Target, a DUF961 domain-containing protein from an unclassified Blautia: MKASMITSRRYPLEDFFSESVFVLTDITARRHFENGTATDQIDGYTYLATNAGNYRTVQIFVPDQLPVIEPKQLAELQENGENIFVEFISATVGAYYNRRSGLIEDSIRAESVKIVNEK

Starting nanobody binder, numbered sequentially: EVQLVESGGGLVQPGGSLRLSCAASGGTISRALIGWFRQAPGKEREFVAAINTLLGRPAYADSVKGRFTISADNSKNTAYLQMNSLKPEDTAVYYCAKYRLAGNHDWGQGTLVTVSS

A model of the two together, with the target as the first chain:
Amino acid sequence: MKASMITSRRYPLEDFFSESVFVLTDITARRHFENGTATDQIDGYTYLATNAGNYRTVQIFVPDQLPVIEPKQLAELQENGENIFVEFISATVGAYYNRRSGLIEDSIRAESVKIVNEK
Amino acid sequence: EVQLVESGGGLVQPGGSLRLSCAASGGTISRALIGWFRQAPGKEREFVAAINTLLGRPAYADSVKGRFTISADNSKNTAYLQMNSLKPEDTAVYYCAKYRLAGNHDWGQGTLVTVSS
């Protein structure tokens, strides 16, 4: 991909967000693809989350980990008006060319994710 | 849905101070992301400050750092914005917000702050 020369660098997430805590909005499974076709294998989960420090909403992919909370349970807590706060561990930001949009878009990945509780 | 009512706005001279309040009813501000936003005439609404009431951790837009302080009193179900060293460019309607499902917020009706000599 020609855009790959531009998008080869990855940066720590904290270069873009001084606040490490996010409010969790949604969790979506990412299926593994073979020959352009989705399989039943799950590569990980994409988290739609809003940064508590600047209100920017981003998508963060966490490979190989089970979801930090079941999507149905998340939906129930949110229906009751509860915010779920999370932190992403060892998260990095890269860029990729999205052929459908024609734009350079952010690619955010983390090694893991945890729920933040009161201290 | 929580109801949010802002108060404390008014006319103030440059360099002056105001304290805005955001009283909540029908829901709690504890364990929530609470924010202050502002909108000047003809401009888009912009982020001013936020507080994560779970951890008590505030955040500020660069334009207000060092001058504004956000806080929350969970026992009174009220958030505050202390505004010091006010400038004419701070003139706006100030809105309190509670983060909701899918990234939307519960919004108050707003309180006008005018900074003018």
């Amino acid at each position: 991909m020609k855009a790959s020369m531009i998008t080869s660098r990855r940066y720590p997430l904290e270069d873009f967000f001084s606040e490490s805590v996010f409010v969790l909005t949604d969790i979506t499974a990412r299926r593994h693809f073979e020959n352009g076709t989705a399989t039943d294998q799950i590569d990980g989960y994409t988290y739609l989350a809003t940064n508590a420090g600047n209100y920017r909403t981003v998508q963060i992919f966490v490979p190989d980990q089970l979801p930090v909370i079941e999507p149905k349970q998340l939906a129930e807590l949110q229906e009751n008006g509860e915010n779920i706060f999370v932190e992403f561990i060892s998260a990095t930001v890269g860029a990729y060319y999205n052929r459908r949009s024609g734009l350079i878009e952010d690619s955010i990945r983390a090694e893991s994710v945890k729920i933040v509780n009161e201290k | 849905e929580v109801q949010l009512v802002e108060s404390g706005g008014g006319l103030v001279q440059p360099g002056g101070s105001l304290r805005l309040s955001c009283a909540a009813s029908g829901g709690t501000i504890s364990r929530a992301l609470i924010g202050w936003f502002r909108q000047a005439p003809g401009k888009e609404r912009e982020f001013v400050a936020a507080i994560n009431t779970l951890l008590g951790r505030p955040a500020y837009a660069d334009s207000v750092k060092g001058r504004f302080t956000i806080s929350a009193d969970n026992s009174k179900n009220t958030a505050y914005l202390q505004m010091n060293s006010l400038k004419p460019e701070d003139t706006a309607v100030y809105y309190c917000a509670k983060y909701r499902l899918a990234g939307n917020h519960d919004w108050g009706q707003g309180t006008l702050v005018t900074v003018s000599s």

All structures and binding effects described here are computed predictions, not measurements.

## Variant 1

How does N52->R + Y99->R compare in affinity with the starting binder, our first reference?

Prediction: It falls far short. In the reference, binder N52 rests on target F85, while binder Y99 packs against target V23 and T50 and hydrogen-bonds to T25 and T50. The variant has no reliable modelled placement. Long, charged arginines may suit these uncharged sites poorly. Both mutations are dropped, since only improvements change the reference.

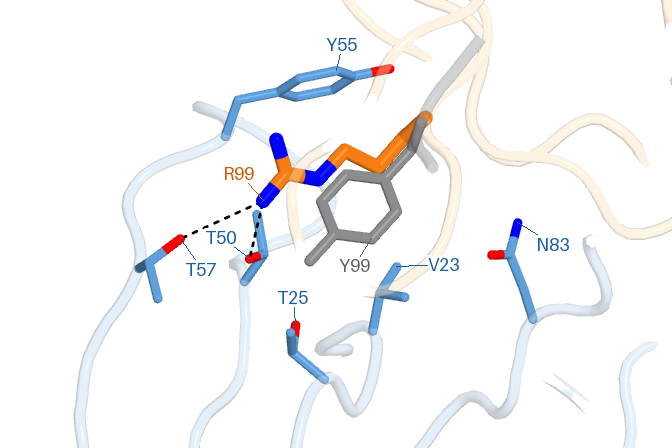
Y99->R near target V23, T25 and T50, with the old side chain gray, the new one orange and target residues blue. The close-ups each come from a single predicted structure, whose polar contacts are dashed; the text counts only contacts that most of the models share.

## Variant 2

Does L33->V bind the target more tightly than the reference?

Prediction: No, binding is essentially unchanged. The shorter valine keeps target A52, Y55 and F85 but loses V23, and its backbone hydrogen bond moves from target N83 to Y55. Gains elsewhere, including a salt bridge from binder R57 to target E87, may compensate. The binder keeps L33.

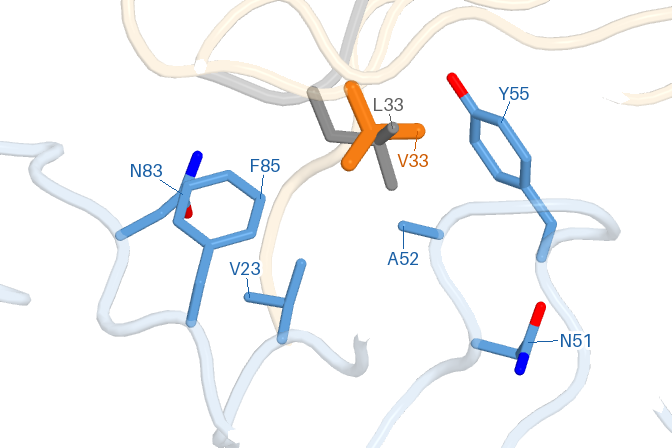
L33->V among target V23, A52, Y55, N83 and F85.

## Variant 3

Might R31->K + L33->E be expected to bind more poorly?

Prediction: Yes, much poorer binding is expected. In the reference, binder R31 forms a salt bridge with target E118, and binder L33 sits among hydrophobic side chains. No dependable complex emerges for the variant. Lysine preserves the positive charge, so burying glutamate is the likelier cause, though neither mutation is tested alone.

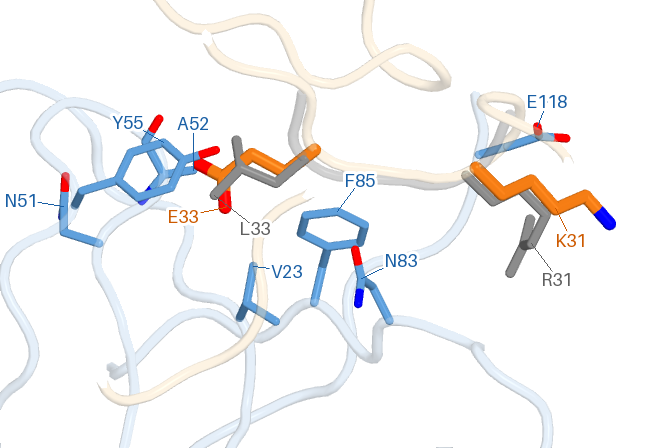
R31->K + L33->E laid onto the earlier pose, near target V23, Y55, F85 and E118.

## Variant 4

Does binding rise after L101->E?

Prediction: Yes, it rises. Like leucine, glutamate lies against target Q78, and a polar side chain may be a better neighbour for that amide. Binder G35 also gains a backbone hydrogen bond to target Y55. This variant becomes the reference.

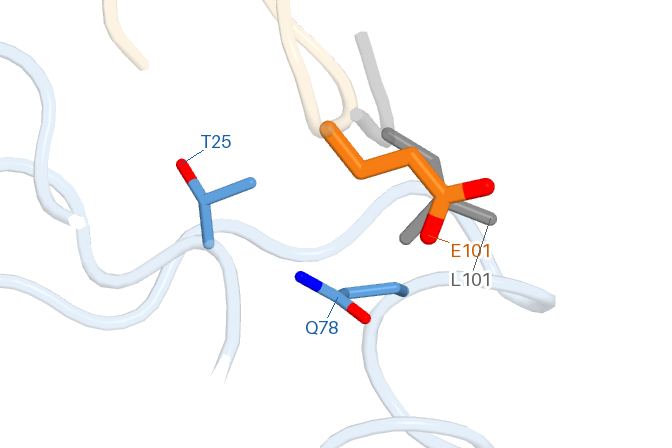
L101->E beside target T25 and Q78.

## Variant 5

Verdict on R57->K?

Prediction: Strongly detrimental. Lysine keeps the salt bridge to target E19, and binder R31 gains one to target E82. Arginine's broad guanidinium group may pair better with a carboxylate, but the contacts do not explain so large a loss.

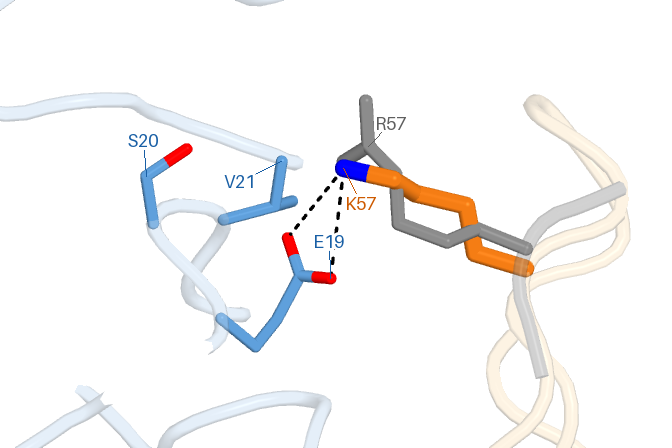
R57->K beside target E19, S20 and V21.

## Variant 6

How is binding affected by Y99->F + E101->G?

Prediction: Negatively. Without its hydroxyl, binder residue 99 loses the hydrogen bonds to target T25 and T50, and it also stops packing against Y55. Glycine at binder position 101 only grazes target T25 and Q78, and binder G35 loses its bond to target Y55. Either mutation could be responsible.

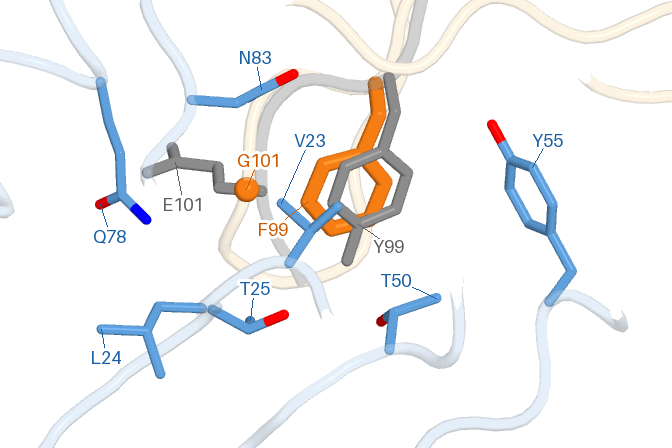
Y99->F + E101->G near target T25, T50, Y55 and Q78.

## Variant 7

How does Y99->R alone compare with the reference in affinity?

Prediction: It falls short. Arginine still hydrogen-bonds to target T50, but gives up the ring's packing against V23 and T50 and the hydrogen bond to T25. Binder G35 again loses its bond to target Y55. A flexible, charged chain seems to cover this patch less well than a ring.

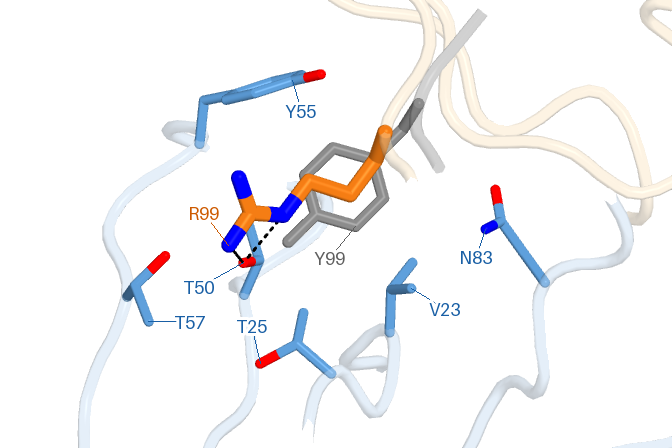
Y99->R among target V23, T25, T50 and Y55.

## Variant 8

Does A59->N + Y99->F bind more tightly than the reference?

Prediction: Yes, it binds more tightly. Binder A59 touches only target G53, whereas asparagine also reaches and hydrogen-bonds to E19. Binder F99 loses the hydroxyl's bonds but here keeps its packing on target V23, T50 and Y55. Those bonds appear dispensable, and the new E19 contact may supply the gain, although it is not isolated. Both mutations enter the reference.

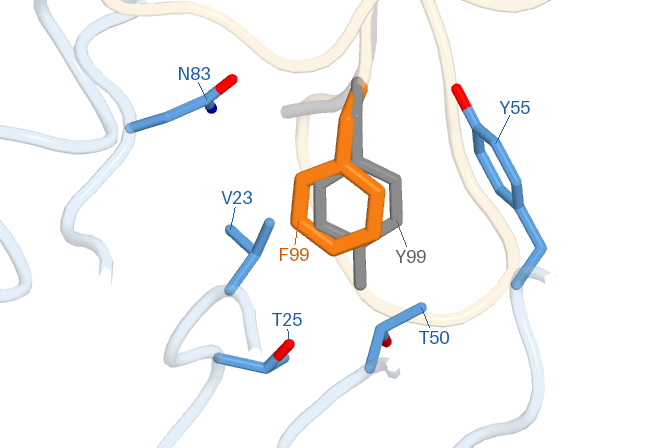
Y99->F among target V23, T25, T50 and Y55.

## Variant 9

Might R57->L be expected to bind more poorly?

Prediction: Yes, poorer binding is expected. Leucine cannot form arginine's salt bridge with target E19 and hardly reaches that residue. Lost charge is probably only part of the reason, because lysine also fares poorly here.

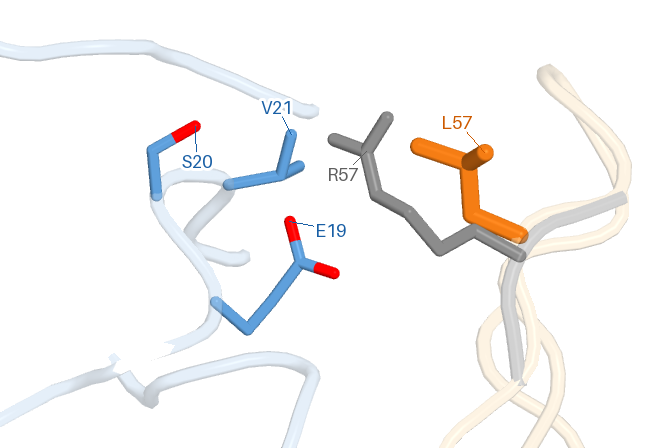
R57->L beside target E19, S20 and V21.

## Variant 10

Does binding rise after G103->N?

Prediction: No, it stays about flat. Neither residue makes a lasting contact with the target, which probably explains why this CDR3 position accepts the swap. The reference keeps glycine.

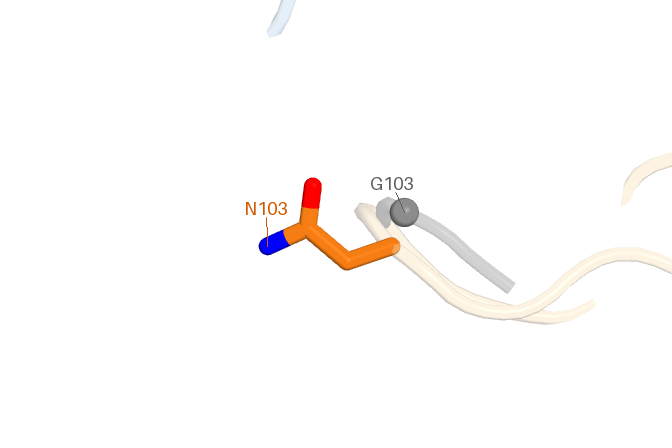
G103->N, with no target residue near enough to draw.

## Variant 11

Verdict on L54->V + F99->Q?

Prediction: Strongly detrimental. Binder L54 spans target F85, V116 and N117, while valine reaches only F85. Glutamine at binder position 99 keeps the ring's neighbours and adds hydrogen bonds to target T50 and Y55. The extra bonds apparently cannot make up for the shorter reach, the missing ring, or both.

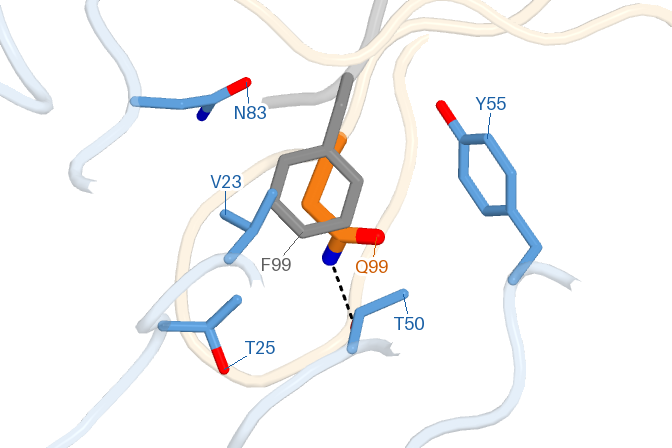
F99->Q among target V23, T25, T50, Y55 and N83.

## Variant 12

How is binding affected by N52->D + N59->A?

Prediction: Very negatively. Binder D52 still rests on target F85 but brings a negative charge close to E19. Alanine at binder position 59 removes the hydrogen bond to that same glutamate. Repulsion and the lost bond may both contribute.

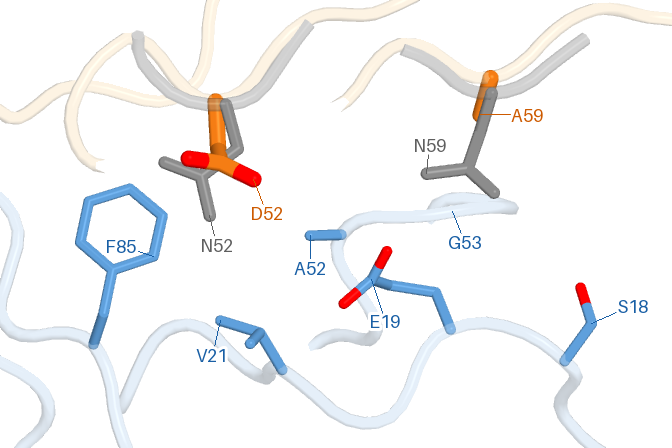
N52->D + N59->A near target E19, G53 and F85.

## Variant 13

How does N59->H + F99->L compare with the reference in affinity?

Prediction: It falls far short. Histidine preserves asparagine's contacts with target E19 and G53. Leucine holds target V23 and T50 but loses Y55, and binder A102 leaves target T57. This again suggests a preference for a ring at binder position 99, though the bulkier histidine may also carry a cost.

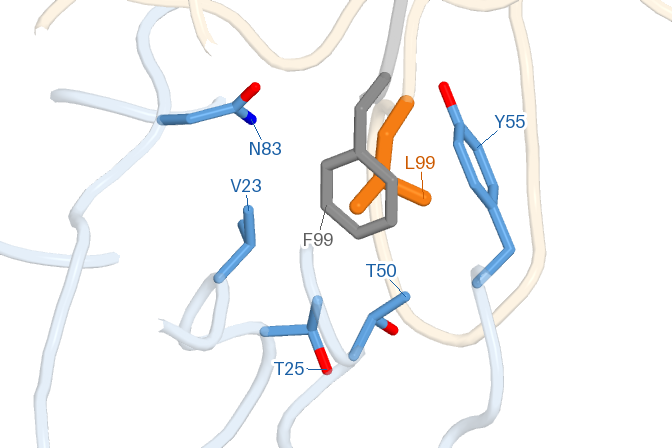
F99->L among target V23, T50 and Y55.

## Variant 14

Does K98->L bind more tightly than the reference?

Prediction: No; binding is much weaker. Binder K98 donates a hydrogen bond to the backbone of target G81, which leucine's side chain cannot do, and the variant finds no convincing bound position. Lysine may matter through that bond, through its charge or by shaping CDR3.

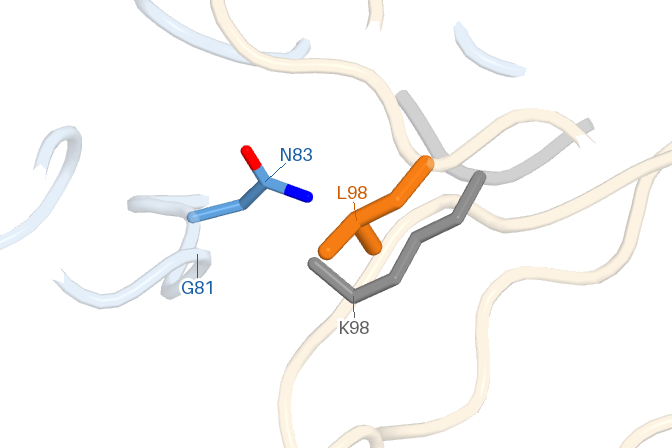
K98->L beside target G81 and N83.

## Variant 15

Might L33->F + I34->N be expected to bind more poorly?

Prediction: Yes, far poorer binding is expected. In the reference, binder L33 fits among target V23, A52, Y55 and F85, while binder I34 only brushes Y55. The variant's placement is uncertain. Phenylalanine may crowd the site, or asparagine may unsettle the nanobody's own packing.

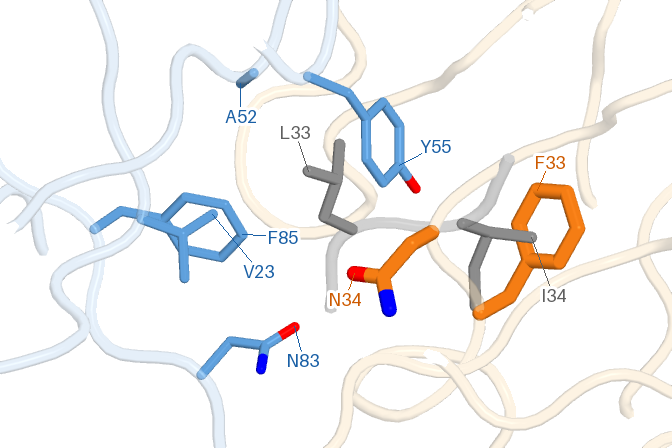
L33->F + I34->N laid onto the earlier pose, near target V23, A52, Y55 and F85.

## Variant 16

Does binding rise after A50->D + N59->R?

Prediction: No, it falls steeply. Binder residue 50 trades packing on target Y55 for a hydrogen bond, and binder F37 and H105 both lose contact with that tyrosine. Binder R59 bonds to the backbone of target A52 and G53 instead of to E19. The new bonds seem poor replacements for what is lost.

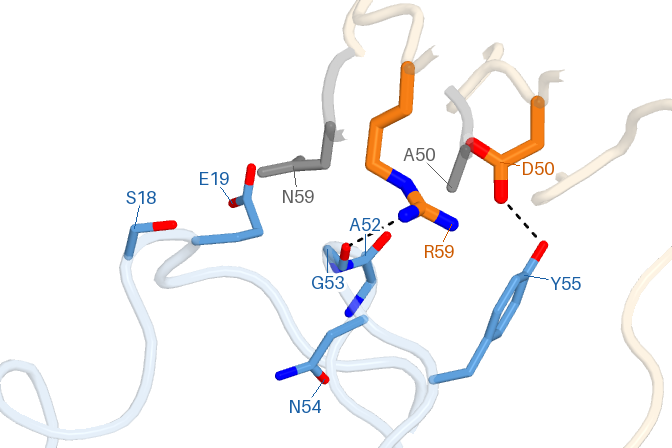
A50->D + N59->R near target E19, A52, G53 and Y55.

## Variant 17

Verdict on L54->I + A102->G?

Prediction: Beneficial. Isoleucine keeps target F85, V116 and N117 and adds E118. Glycine gives up alanine's contact with target T57. Elsewhere, binder R100 gains a hydrogen bond to the backbone of target Q78 and binder F99 settles against target N83, while binder A50 leaves target Y55. Isoleucine's shape, a more flexible CDR3, or both may help. This variant becomes the reference.

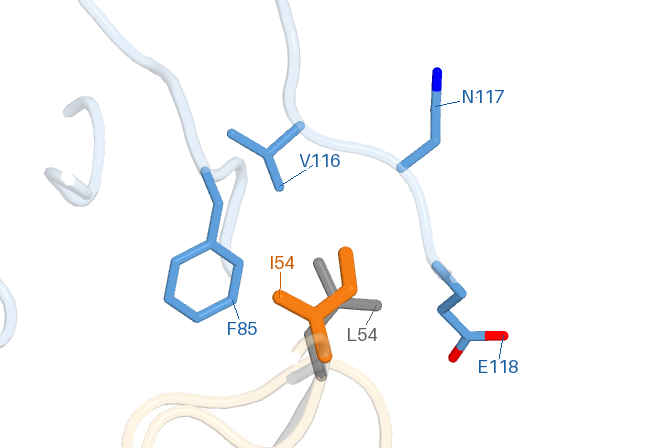
L54->I beside target F85, V116, N117 and E118.

## Variant 18

How is binding affected by R31->E + L33->G?

Prediction: Very negatively. No trustworthy bound arrangement emerges. Binder R31 lies against target E118 in the reference, so glutamate there could be repelled, while glycine removes the side chain that fills the space among target V23, A52, Y55 and F85. The two effects cannot be separated.

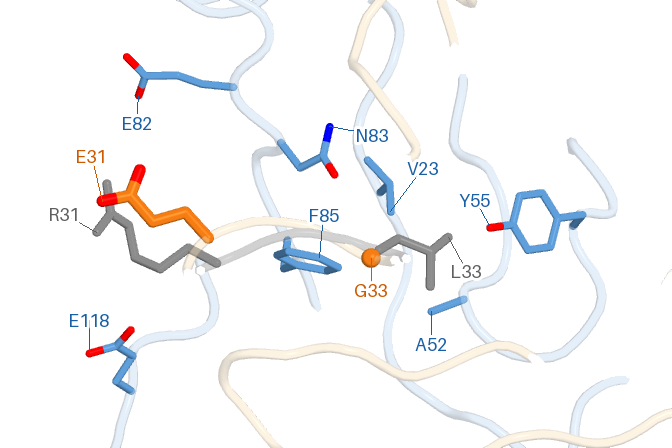
R31->E + L33->G laid onto the earlier pose, near target V23, Y55, F85 and E118.

## What this target wants

The best design is variant 17, carrying L54->I + A59->N + Y99->F + L101->E + A102->G. It is predicted to bind far better than the start, with a confidently modelled interface.

Final sequence: EVQLVESGGGLVQPGGSLRLSCAASGGTISRALIGWFRQAPGKEREFVAAINTILGRPNYADSVKGRFTISADNSKNTAYLQMNSLKPEDTAVYYCAKFREGGNHDWGQGTLVTVSS

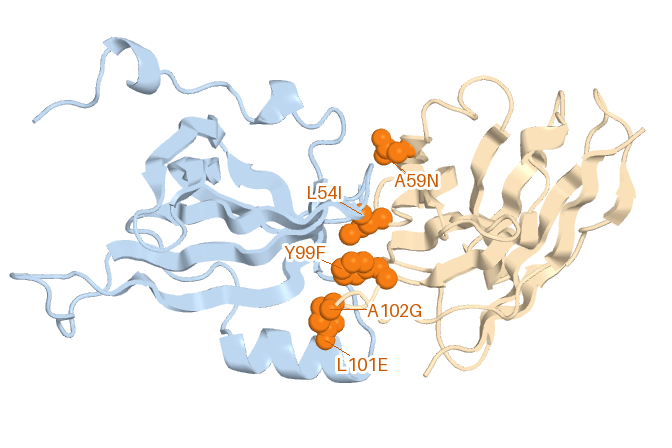
The final complex, with the target pale blue, the binder pale orange and side chains that differ from the start as orange spheres.

The predictions favor hydrophobic cover over target V23, Y55 and F85. On the binder, that means a medium aliphatic side chain at 33, an aromatic ring at 99 and isoleucine at 54, with F37, F47 and H105 gathered around the target's tyrosine.

Around this core, they favor specific polar partners: binder R57 and N59 for target E19, binder K98 for the backbone of target G81, and binder E101 beside target Q78.

They argue against replacing binder R57, even with lysine, and against leucine at 98 or arginine at 99. Paired mutations suggest, less firmly, avoiding charged, tiny or bulky residues at binder position 33, and acidic ones at 31, 50 and 52. Extra hydrogen bonds alone do not ensure better predicted binding.